Designing an antibody Fv against a Eubacteriaceae N-acetyltransferase

The target was an N-acetyltransferase from Eubacteriaceae, or possibly one domain of it. The binding site spanned strands, loops and parts of helices, and mixed hydrophobic side chains with charged ones. Nothing here rests on a binding measurement: every structure and outcome is a prediction.

Target sequence: MADIQFRPEEMRAVALDGEKVIGECKVSASGRLWLLTHTEVDPAYSGQGIAGKLVDCVVEAARARGLKIHPLCDYAQKRFAVTKAYADVAK

Starting Fv: VH: EVQLVQSGAEVKKPGSSVKVSCKASGYDFALHTTNWVRQAPGQGLEWMGEILPILDTIFYAQKFQGRVTITADKSTSTAYMELSSLRSEDTAVYYCARFVYDEAPTENKDYWGQGTTVTVSS VL: DIQMTQSPSSLSASVGDRVTITCRISENAGRFFAWYQQKPGKAPKLLIYAATNLADGVPSRFSGSGSGTDFTLTISSLQPEDFATYYCQHFGDDSSTFGQGTKLEIK

Modelled complex:
């Protein structure tokens, strides 16, 4: 069971199995936007919806801060294209 | 070290155009907005527009819409601002700048070019 | 469409005084608000970002407060080097706006 948390000091969401980081979703502050630059999940944990939860976590962090997100990485672009719940932060 | 270095002063006639350059160094130019701000003698600051080069996203202040063109060349890390149909009221110092919009883990400091004086006179 | 009013336009004060400068904006800005100091012949310098956060290298006598529509810059004990012009700035979704400025002069 992966624990998903946003680490503002690292500008990324992390997925944890205990203390082991098994996935991440990184952003870069770029003027008015967070650019979502990277989404990765350890292949050993693939197929469990972890990448989607990582993007959700970043979206909630941006939403809480009143910021907009532009997805740059492939996974995030696809997820933003099909997820209507992200419309308030998509840019 | 972060630097924004602008092209030199210009003297222009009414009706002409001016193009000011801003060369960035010390950071990833494509991932940060470059803003243009002008200041006429004895007056306040006016934001003219911005560009985010990685996305080629450009916004202009309403006052300058139709007269200002902002571009960037990622290969040379250089932003450009061109103002057309110049009038005497366009006499000002023109700055490029990188603003701080929100907290970042590594740096919370703005950077400004040295300014470019543009004088519009007959 | 953003209306922003910075006040006062000028202010005379003595070293050691507490000084406040305000900006009011017609729409809810949240915390997308900044304050700058500018000395003659120089580019502006960031003092406060995100309405309340002190920029790197700025003395702690400077503070920002406010959210929503009303924002205040405070200098708790004025120093000789603080005589300058101050600007607020709002960041909209597709725009940015500076206040008209406040000139702080020696009394």
């Amino acid at each position: 069971m992966a624990d998903i948390q946003f680490r503002p000091e690292e500008m990324r969401a992390v997925a944890l199995d205990g203390e082991k980081v098994i996935g991440e979703c990184k952003v870069s502050a770029s003027g008015r936007l967070w650019l979502l630059t990277h989404t990765e999940v350890d292949p050993a944990y693939s197929g469990q919806g972890i990448a989607g939860k990582l993007v959700d976590c970043v979206v909630e962090a941006a939403r809480a801060r009143g910021l907009k997100i532009h997805p740059l990485c492939d996974y995030a672009q696809k997820r933003f294209a099909v997820t209507k719940a992200y419309a308030d932060v998509a840019k | 070290e972060v630097q924004l270095v602008q092209s030199g002063a210009e003297v222009k006639k009414p009706g002409s155009s001016v193009k000011v350059s801003c060369k960035a160094s010390g950071y990833d130019f494509a991932l940060h907005t470059t803003n243009w701000v002008r200041q006429a003698p004895g007056q306040g600051l006016e934001w003219m527009g911005e560009i985010l080069p990685i996305l080629d996203t450009i916004f202009y202040a309403q006052k300058f819409q139709g007269r200002v063109t902002i571009t960037a060349d990622k290969s040379t890390s250089t932003a450009y601002m061109e103002l057309s149909s110049l009038r005497s009221e366009d006499t000002a110092v023109y700055y490029c700048a990188r603003f701080v919009y929100d907290e970042a883990p590594t740096e919370n400091k703005d950077y400004w070019g040295q300014g470019t004086t543009v004088t519009v006179s007959s | 469409d953003i209306q922003m009013t910075q006040s006062p336009s000028s202010l005379s004060a003595s070293v050691g005084d507490r000084v406040t400068i305000t900006c009011r904006i017609s729409e809810n800005a949240g915390r997308f608000f900044a304050w700058y100091q500018q000395k003659p012949g120089k580019a502006p310098k960031l003092l406060i970002y995100a309405a309340t956060n002190l920029a790197d290298g700025v003395p702690s006598r400077f503070s920002g407060s406010g959210s929503g529509t009303d924002f205040t810059l405070t200098i708790s004990s004025l120093q000789p080097e603080d005589f300058a012009t101050y600007y607020c700035q709002h960041f909209g979704d597709d725009s940015s706006t500076f206040g008209q400025g406040t000139k702080l002069e020696i009394k």

Antibody residues are marked HC or LC for the heavy or light chain, and numbered sequentially along each. At the start, HC Leu31 made a backbone hydrogen bond to target Ser30, while HC Leu55, Tyr101 and Pro105 lay against target His70, Gly31–Arg32 and Met11, respectively. Target Arg32 formed a salt bridge with HC Glu50 and backbone hydrogen bonds with LC Gly92 and Ser95. LC Phe32 covered target Gly66 and Leu67, and LC Arg31 sat near another positive charge, target Arg65. Each variant was compared with the template, meaning the best design up to that point.

1. LC Gly92Asn, in CDR-L3, left predicted affinity about where it was. Asparagine made the same backbone hydrogen bond to target Arg32 as glycine, and its side chain found no new partner. The starting design remained the template.

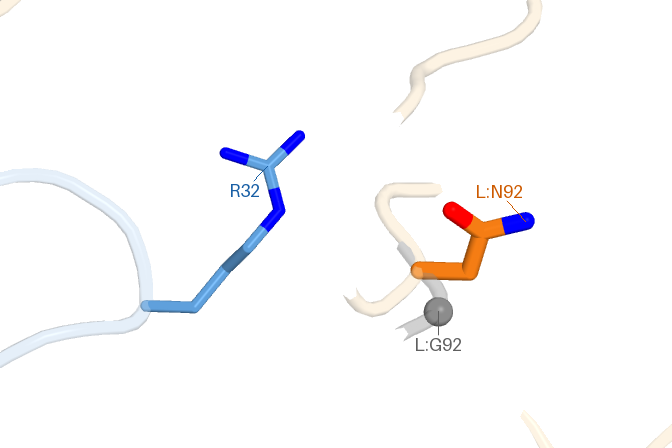
LC Gly92Asn beside target Arg32, with the old residue in gray, the new one in orange and the target in blue. The close-ups each come from a single predicted structure, whose polar contacts are dashed; the discussion ignores those that don't recur across predictions.

2. LC Ser95Ala, in the same loop, had no appreciable predicted effect. The backbone hydrogen bond to target Arg32 disappeared and alanine made no lasting contact, which suggested that this bond contributed little. The swap was not kept.

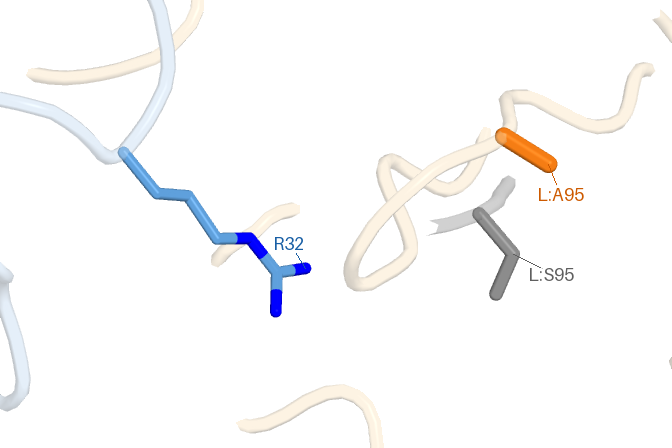
LC Ser95Ala with target Arg32.

3. HC Thr106Pro in CDR-H3 and LC Asp93Glu in CDR-L3 together gave higher predicted affinity. Neither residue at HC 106 held a steady contact with the target. At LC 93, aspartate had grazed target Arg32 and Lys91, and glutamate grazed only Arg32. Elsewhere, HC Leu31 gained packing against target Leu35. Proline may have stiffened CDR-H3 in a useful shape, but the local contacts offered no explanation, and neither swap could be credited alone. Both entered the template.

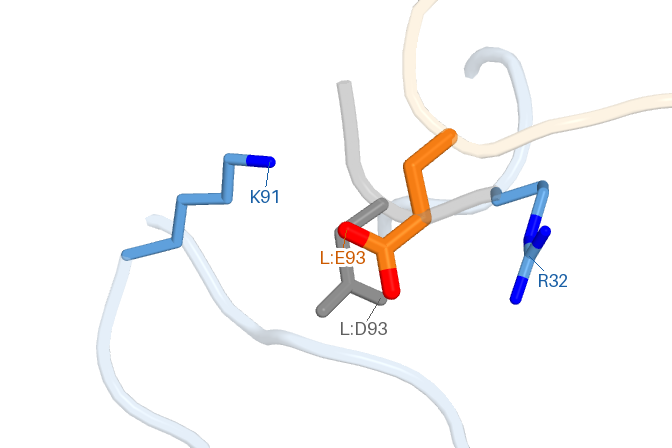
LC Asp93Glu with target Arg32 and Lys91.

4. HC Leu55Phe, in CDR-H2, was predicted to weaken binding greatly. Leucine had rested on target His70, whereas phenylalanine also reached target Leu35 and Leu72. The wider contact did not account for the loss; perhaps the broad, rigid ring could be accommodated only at a cost to the surrounding fit. Leucine stayed.

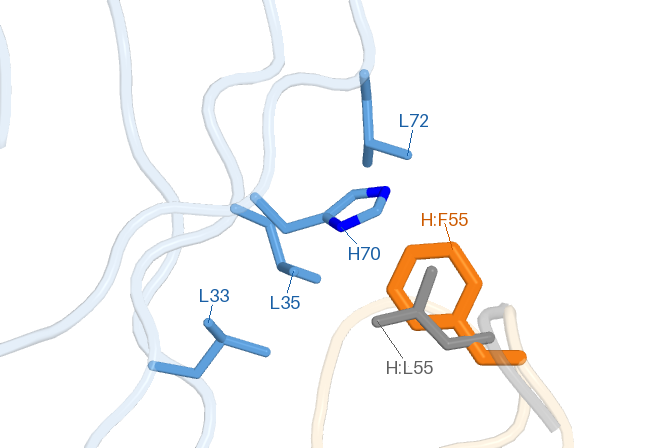
HC Leu55Phe among target Leu33, Leu35, His70 and Leu72.

5. With HC Asp102Leu, in CDR-H3, the modelled interface improved. Aspartate had only brushed target Arg65 and Leu67, while leucine settled against Leu67. A carboxylate is costly to strip of water beside a hydrophobic group, so a nonpolar side chain probably suited this spot better. LC Arg31 also lost its contact with target Arg65, possibly easing repulsion between them. This variant became the template.

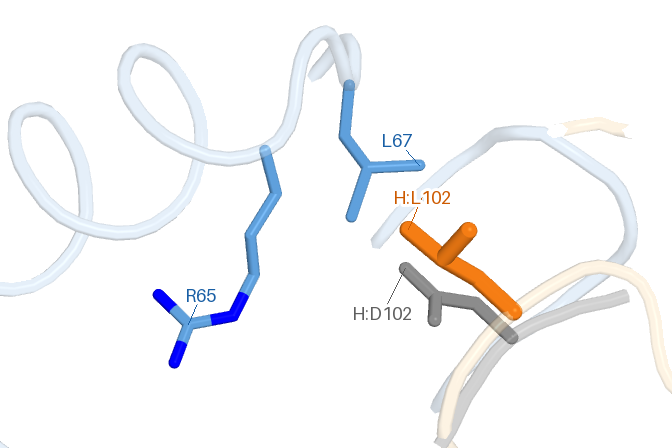
HC Asp102Leu with target Arg65 and Leu67.

6. HC Leu31Ser, in CDR-H1, lowered predicted affinity. Leucine had provided both a backbone hydrogen bond to target Ser30 and packing against target Leu35; serine merely skimmed those residues and target Ala29. HC His32 also lost its hydrogen bond to the target Ala29 backbone. LC Gly92 regained its bond to target Arg32, which had lapsed in the template, but this apparently could not make up for the looser hold of CDR-H1. The swap was dropped.

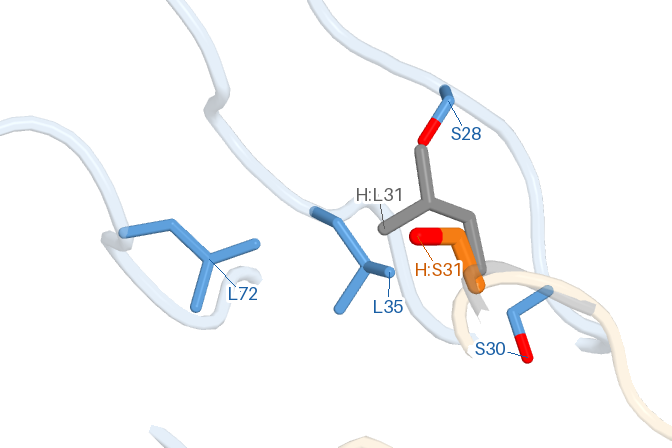
HC Leu31Ser with target Ser28, Ser30, Leu35 and Leu72.

7. The variant combining HC Ala104Phe in CDR-H3 with LC Phe32Tyr in CDR-L1 was expected to be a weaker binder. At HC 104, a faint touch on target Ala29 became packing against target Met11 and Ala29. At LC 32, tyrosine kept the template's contact with target Arg32 but lost target Leu67. The added hydroxyl may have been unwelcome near that leucine, although either swap could have been responsible. Neither was retained.

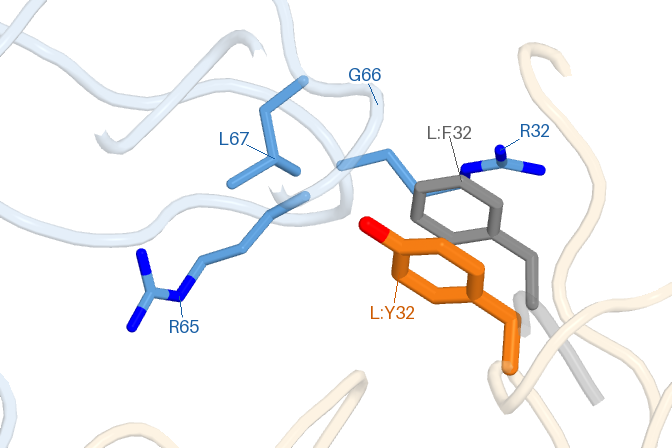
LC Phe32Tyr with target Arg32, Arg65, Gly66 and Leu67.

8. For HC Leu102Glu, the predicted effect was negative. Packing against target Leu67 vanished, and glutamate found no steady partner, even with target Arg65 nearby. Both acidic residues had now fared worse than leucine, supporting a preference for a nonpolar side chain here. The template was unchanged.

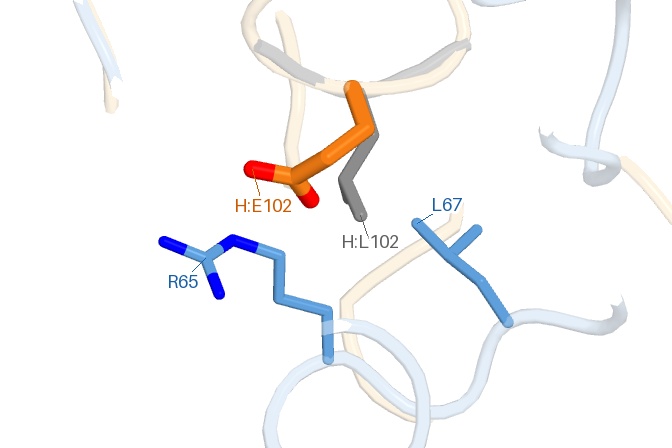
HC Leu102Glu with target Arg65 and Leu67.

9. HC Leu55Gln gave much lower predicted affinity. Glutamine still lay against target His70 and even added a hydrogen bond to it, while HC His32 lost its bond to the target Ala29 backbone. With several target leucines around this position, the new bond probably did not repay the cost of partly burying a polar amide. The variant was set aside.

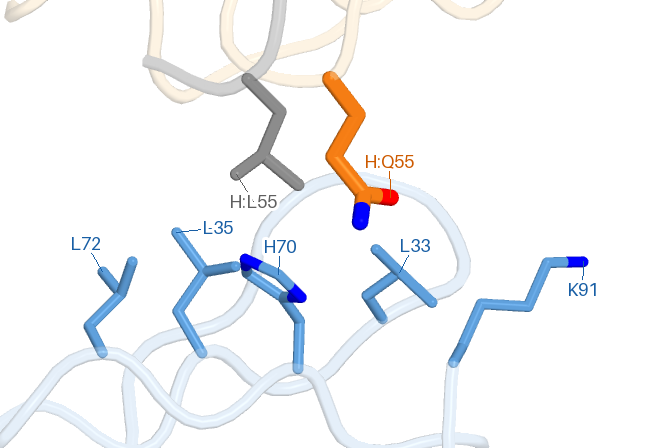
HC Leu55Gln with target Leu33, Leu35, His70, Leu72 and Lys91.

10. HC Tyr101His in CDR-H3, paired with LC Glu93Ser, was predicted to weaken binding. Histidine lay on target Gly31 as tyrosine had, and serine grazed target Arg32 as glutamate had, so the contacts left the result unexplained. A smaller ring over the glycine or the loss of negative charge near the arginine could have mattered, but the two could not be separated. Both swaps were discarded.

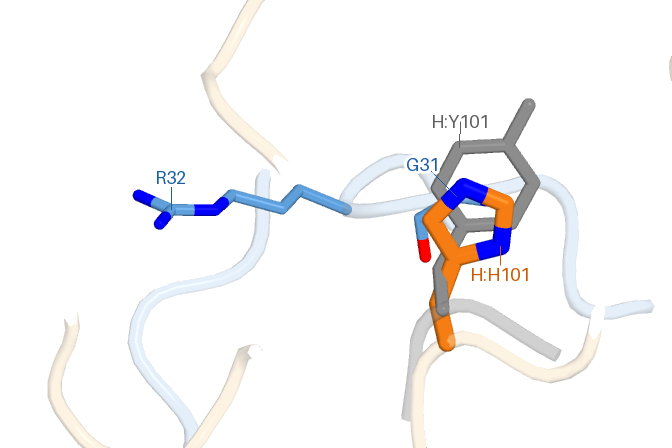
HC Tyr101His with target Gly31 and Arg32.

11. HC Leu55Met was roughly neutral for predicted affinity. Methionine preserved the packing against target His70 and extended it to target Leu33. Set beside phenylalanine and glutamine, it suggested that the position needed a nonpolar side chain without a bulky ring. The bond from HC His32 to target Ala29 was lost here too, so that loss alone was unlikely to explain the glutamine result. The template kept leucine.

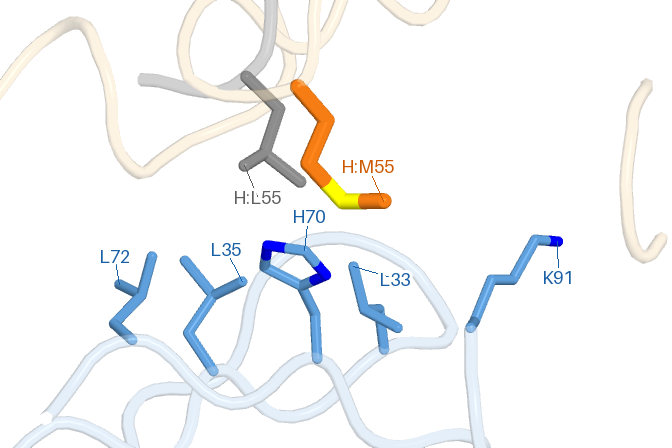
HC Leu55Met with target Leu33, Leu35, His70, Leu72 and Lys91.

12. After HC Ala104Tyr, predicted binding was essentially unchanged. Despite its size, tyrosine made only the same glancing contact with target Ala29 as alanine. The neighbouring HC Glu103 gained a salt bridge to target Arg65, with no evident net benefit. The swap was not carried forward.

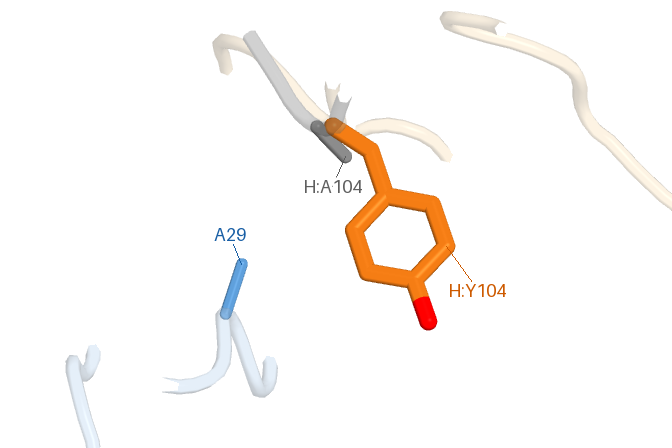
HC Ala104Tyr with target Ala29.

13. With LC Phe91Glu, in CDR-L3, the modelled interface deteriorated sharply. The backbone hydrogen bond to target Arg32 survived, and HC Thr33 gained a hydrogen bond to target Ser30, so the contacts gave no reason for the drop. An aromatic residue here often supports the neighbouring antibody loops, and a charged replacement may have undermined that support. Phenylalanine remained.

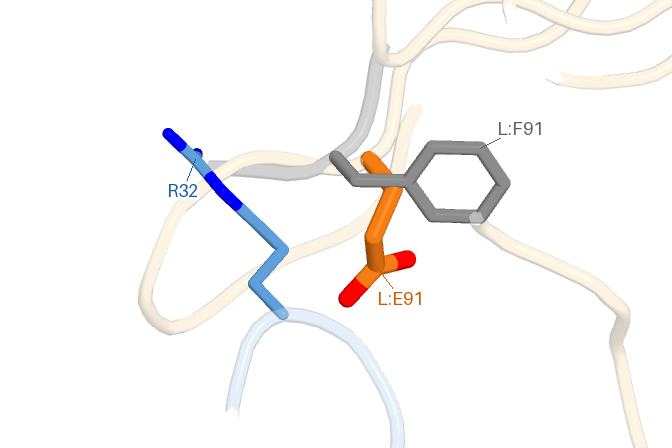
LC Phe91Glu with target Arg32.

14. HC Leu102Met was expected to bind about as well as the template. Where leucine had packed against target Leu67, methionine touched it and target Arg65 only lightly. That this cost so little implied that being nonpolar rather than acidic mattered more here than close packing. Leucine was retained.

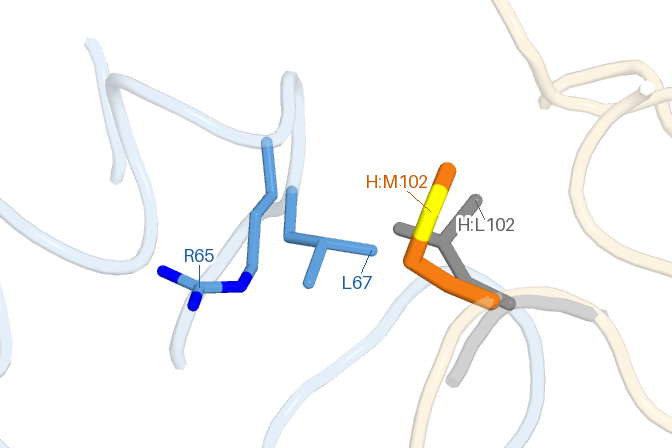
HC Leu102Met with target Arg65 and Leu67.

15. LC Gly92Thr had a negative predicted effect. Glycine was by now only in marginal contact with target Arg32; threonine restored the backbone hydrogen bond, and LC Glu93 gained a salt bridge to target Lys91. These gains did not explain the outcome. Since asparagine had been tolerated, albeit in an earlier template, threonine's branching next to the backbone may have strained the loop. Glycine stayed.

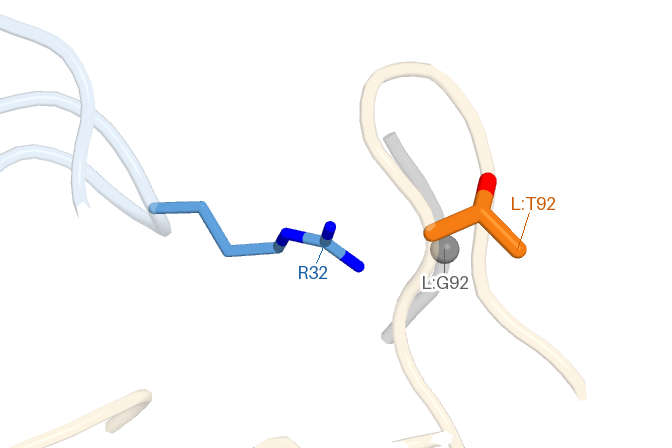
LC Gly92Thr with target Arg32.

16. HC Ala104Asp was predicted to strengthen binding. Aspartate sat against target Ala29, which alanine had scarcely reached. HC Tyr101 also gained packing against target Arg32, and HC Glu103 formed a salt bridge to target Arg65. That bridge had appeared with HC Ala104Tyr without benefit, so the gain more likely reflected better seating of CDR-H3 as a whole. The swap joined the template.

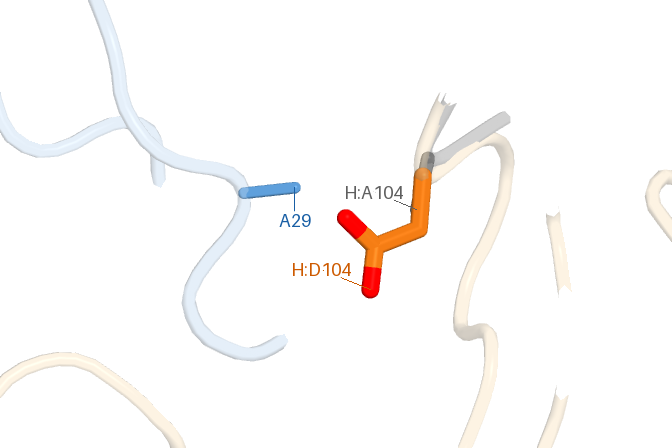
HC Ala104Asp with target Ala29.

17. HC Thr33Tyr, in CDR-H1, resulted in lower predicted affinity. Tyrosine pressed against target Ser30 and Gly31, which threonine had only brushed. Meanwhile, HC Tyr101 lost its packing against target Arg32, and target Arg65 lost both its contact with HC Leu102 and its salt bridge with HC Glu103. The larger side chain seemed to have won local contact at the expense of CDR-H3, and it was not kept.

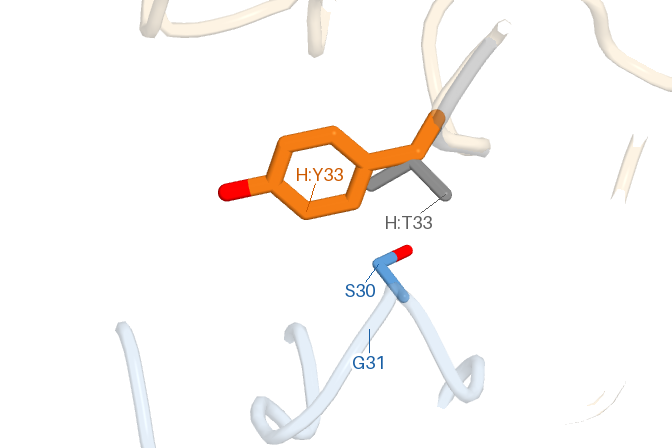
HC Thr33Tyr with target Ser30 and Gly31.

The best design overall was variant 16, carrying HC Asp102Leu, HC Ala104Asp, HC Thr106Pro and LC Asp93Glu. Its predicted affinity was far higher than that of the starting Fv, and its interface was modelled with confidence.

Final Fv: VH: EVQLVQSGAEVKKPGSSVKVSCKASGYDFALHTTNWVRQAPGQGLEWMGEILPILDTIFYAQKFQGRVTITADKSTSTAYMELSSLRSEDTAVYYCARFVYLEDPPENKDYWGQGTTVTVSS VL: DIQMTQSPSSLSASVGDRVTITCRISENAGRFFAWYQQKPGKAPKLLIYAATNLADGVPSRFSGSGSGTDFTLTISSLQPEDFATYYCQHFGEDSSTFGQGTKLEIK

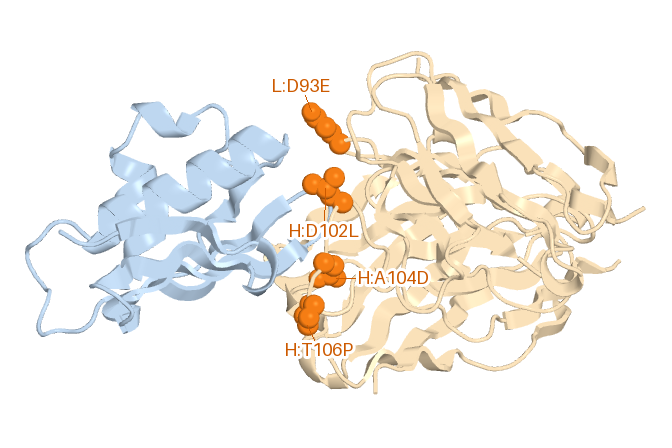
The final complex, with the target in pale blue, the Fv in pale orange and the side chains that differ from the start as orange spheres.

For this target, the predictions favored aliphatic side chains on two hydrophobic patches. On one, HC Leu31, Ile54 and Leu55 met target Leu35, Leu72 and His70, respectively. On the other, HC Leu102 met target Leu67, alongside the ring of LC Phe32. Methionine was an acceptable substitute at HC 55 and HC 102.

The target stretch from Ala29 to Arg32 was held by hydrogen bonds from HC Leu31, HC His32 and LC Phe91, and by packing from HC Leu52, Tyr101 and Asp104 and LC Phe32. Here the predictions favored aspartate at HC 104, phenylalanine at LC 91 and the small threonine at HC 33. HC Glu103 paired with target Arg65, and HC Pro105 lay against target Glu9 and Met11. HC Pro106 and LC Glu93 were supported only as a pair.

The swaps to avoid, on these predictions, were phenylalanine or glutamine at HC 55 and glutamate at LC 91 above all, followed by an acid at HC 102, serine at HC 31, tyrosine at HC 33 and threonine at LC 92. Several of these added contacts, so a side chain's shape and polarity were a better guide than how much of the target it touched.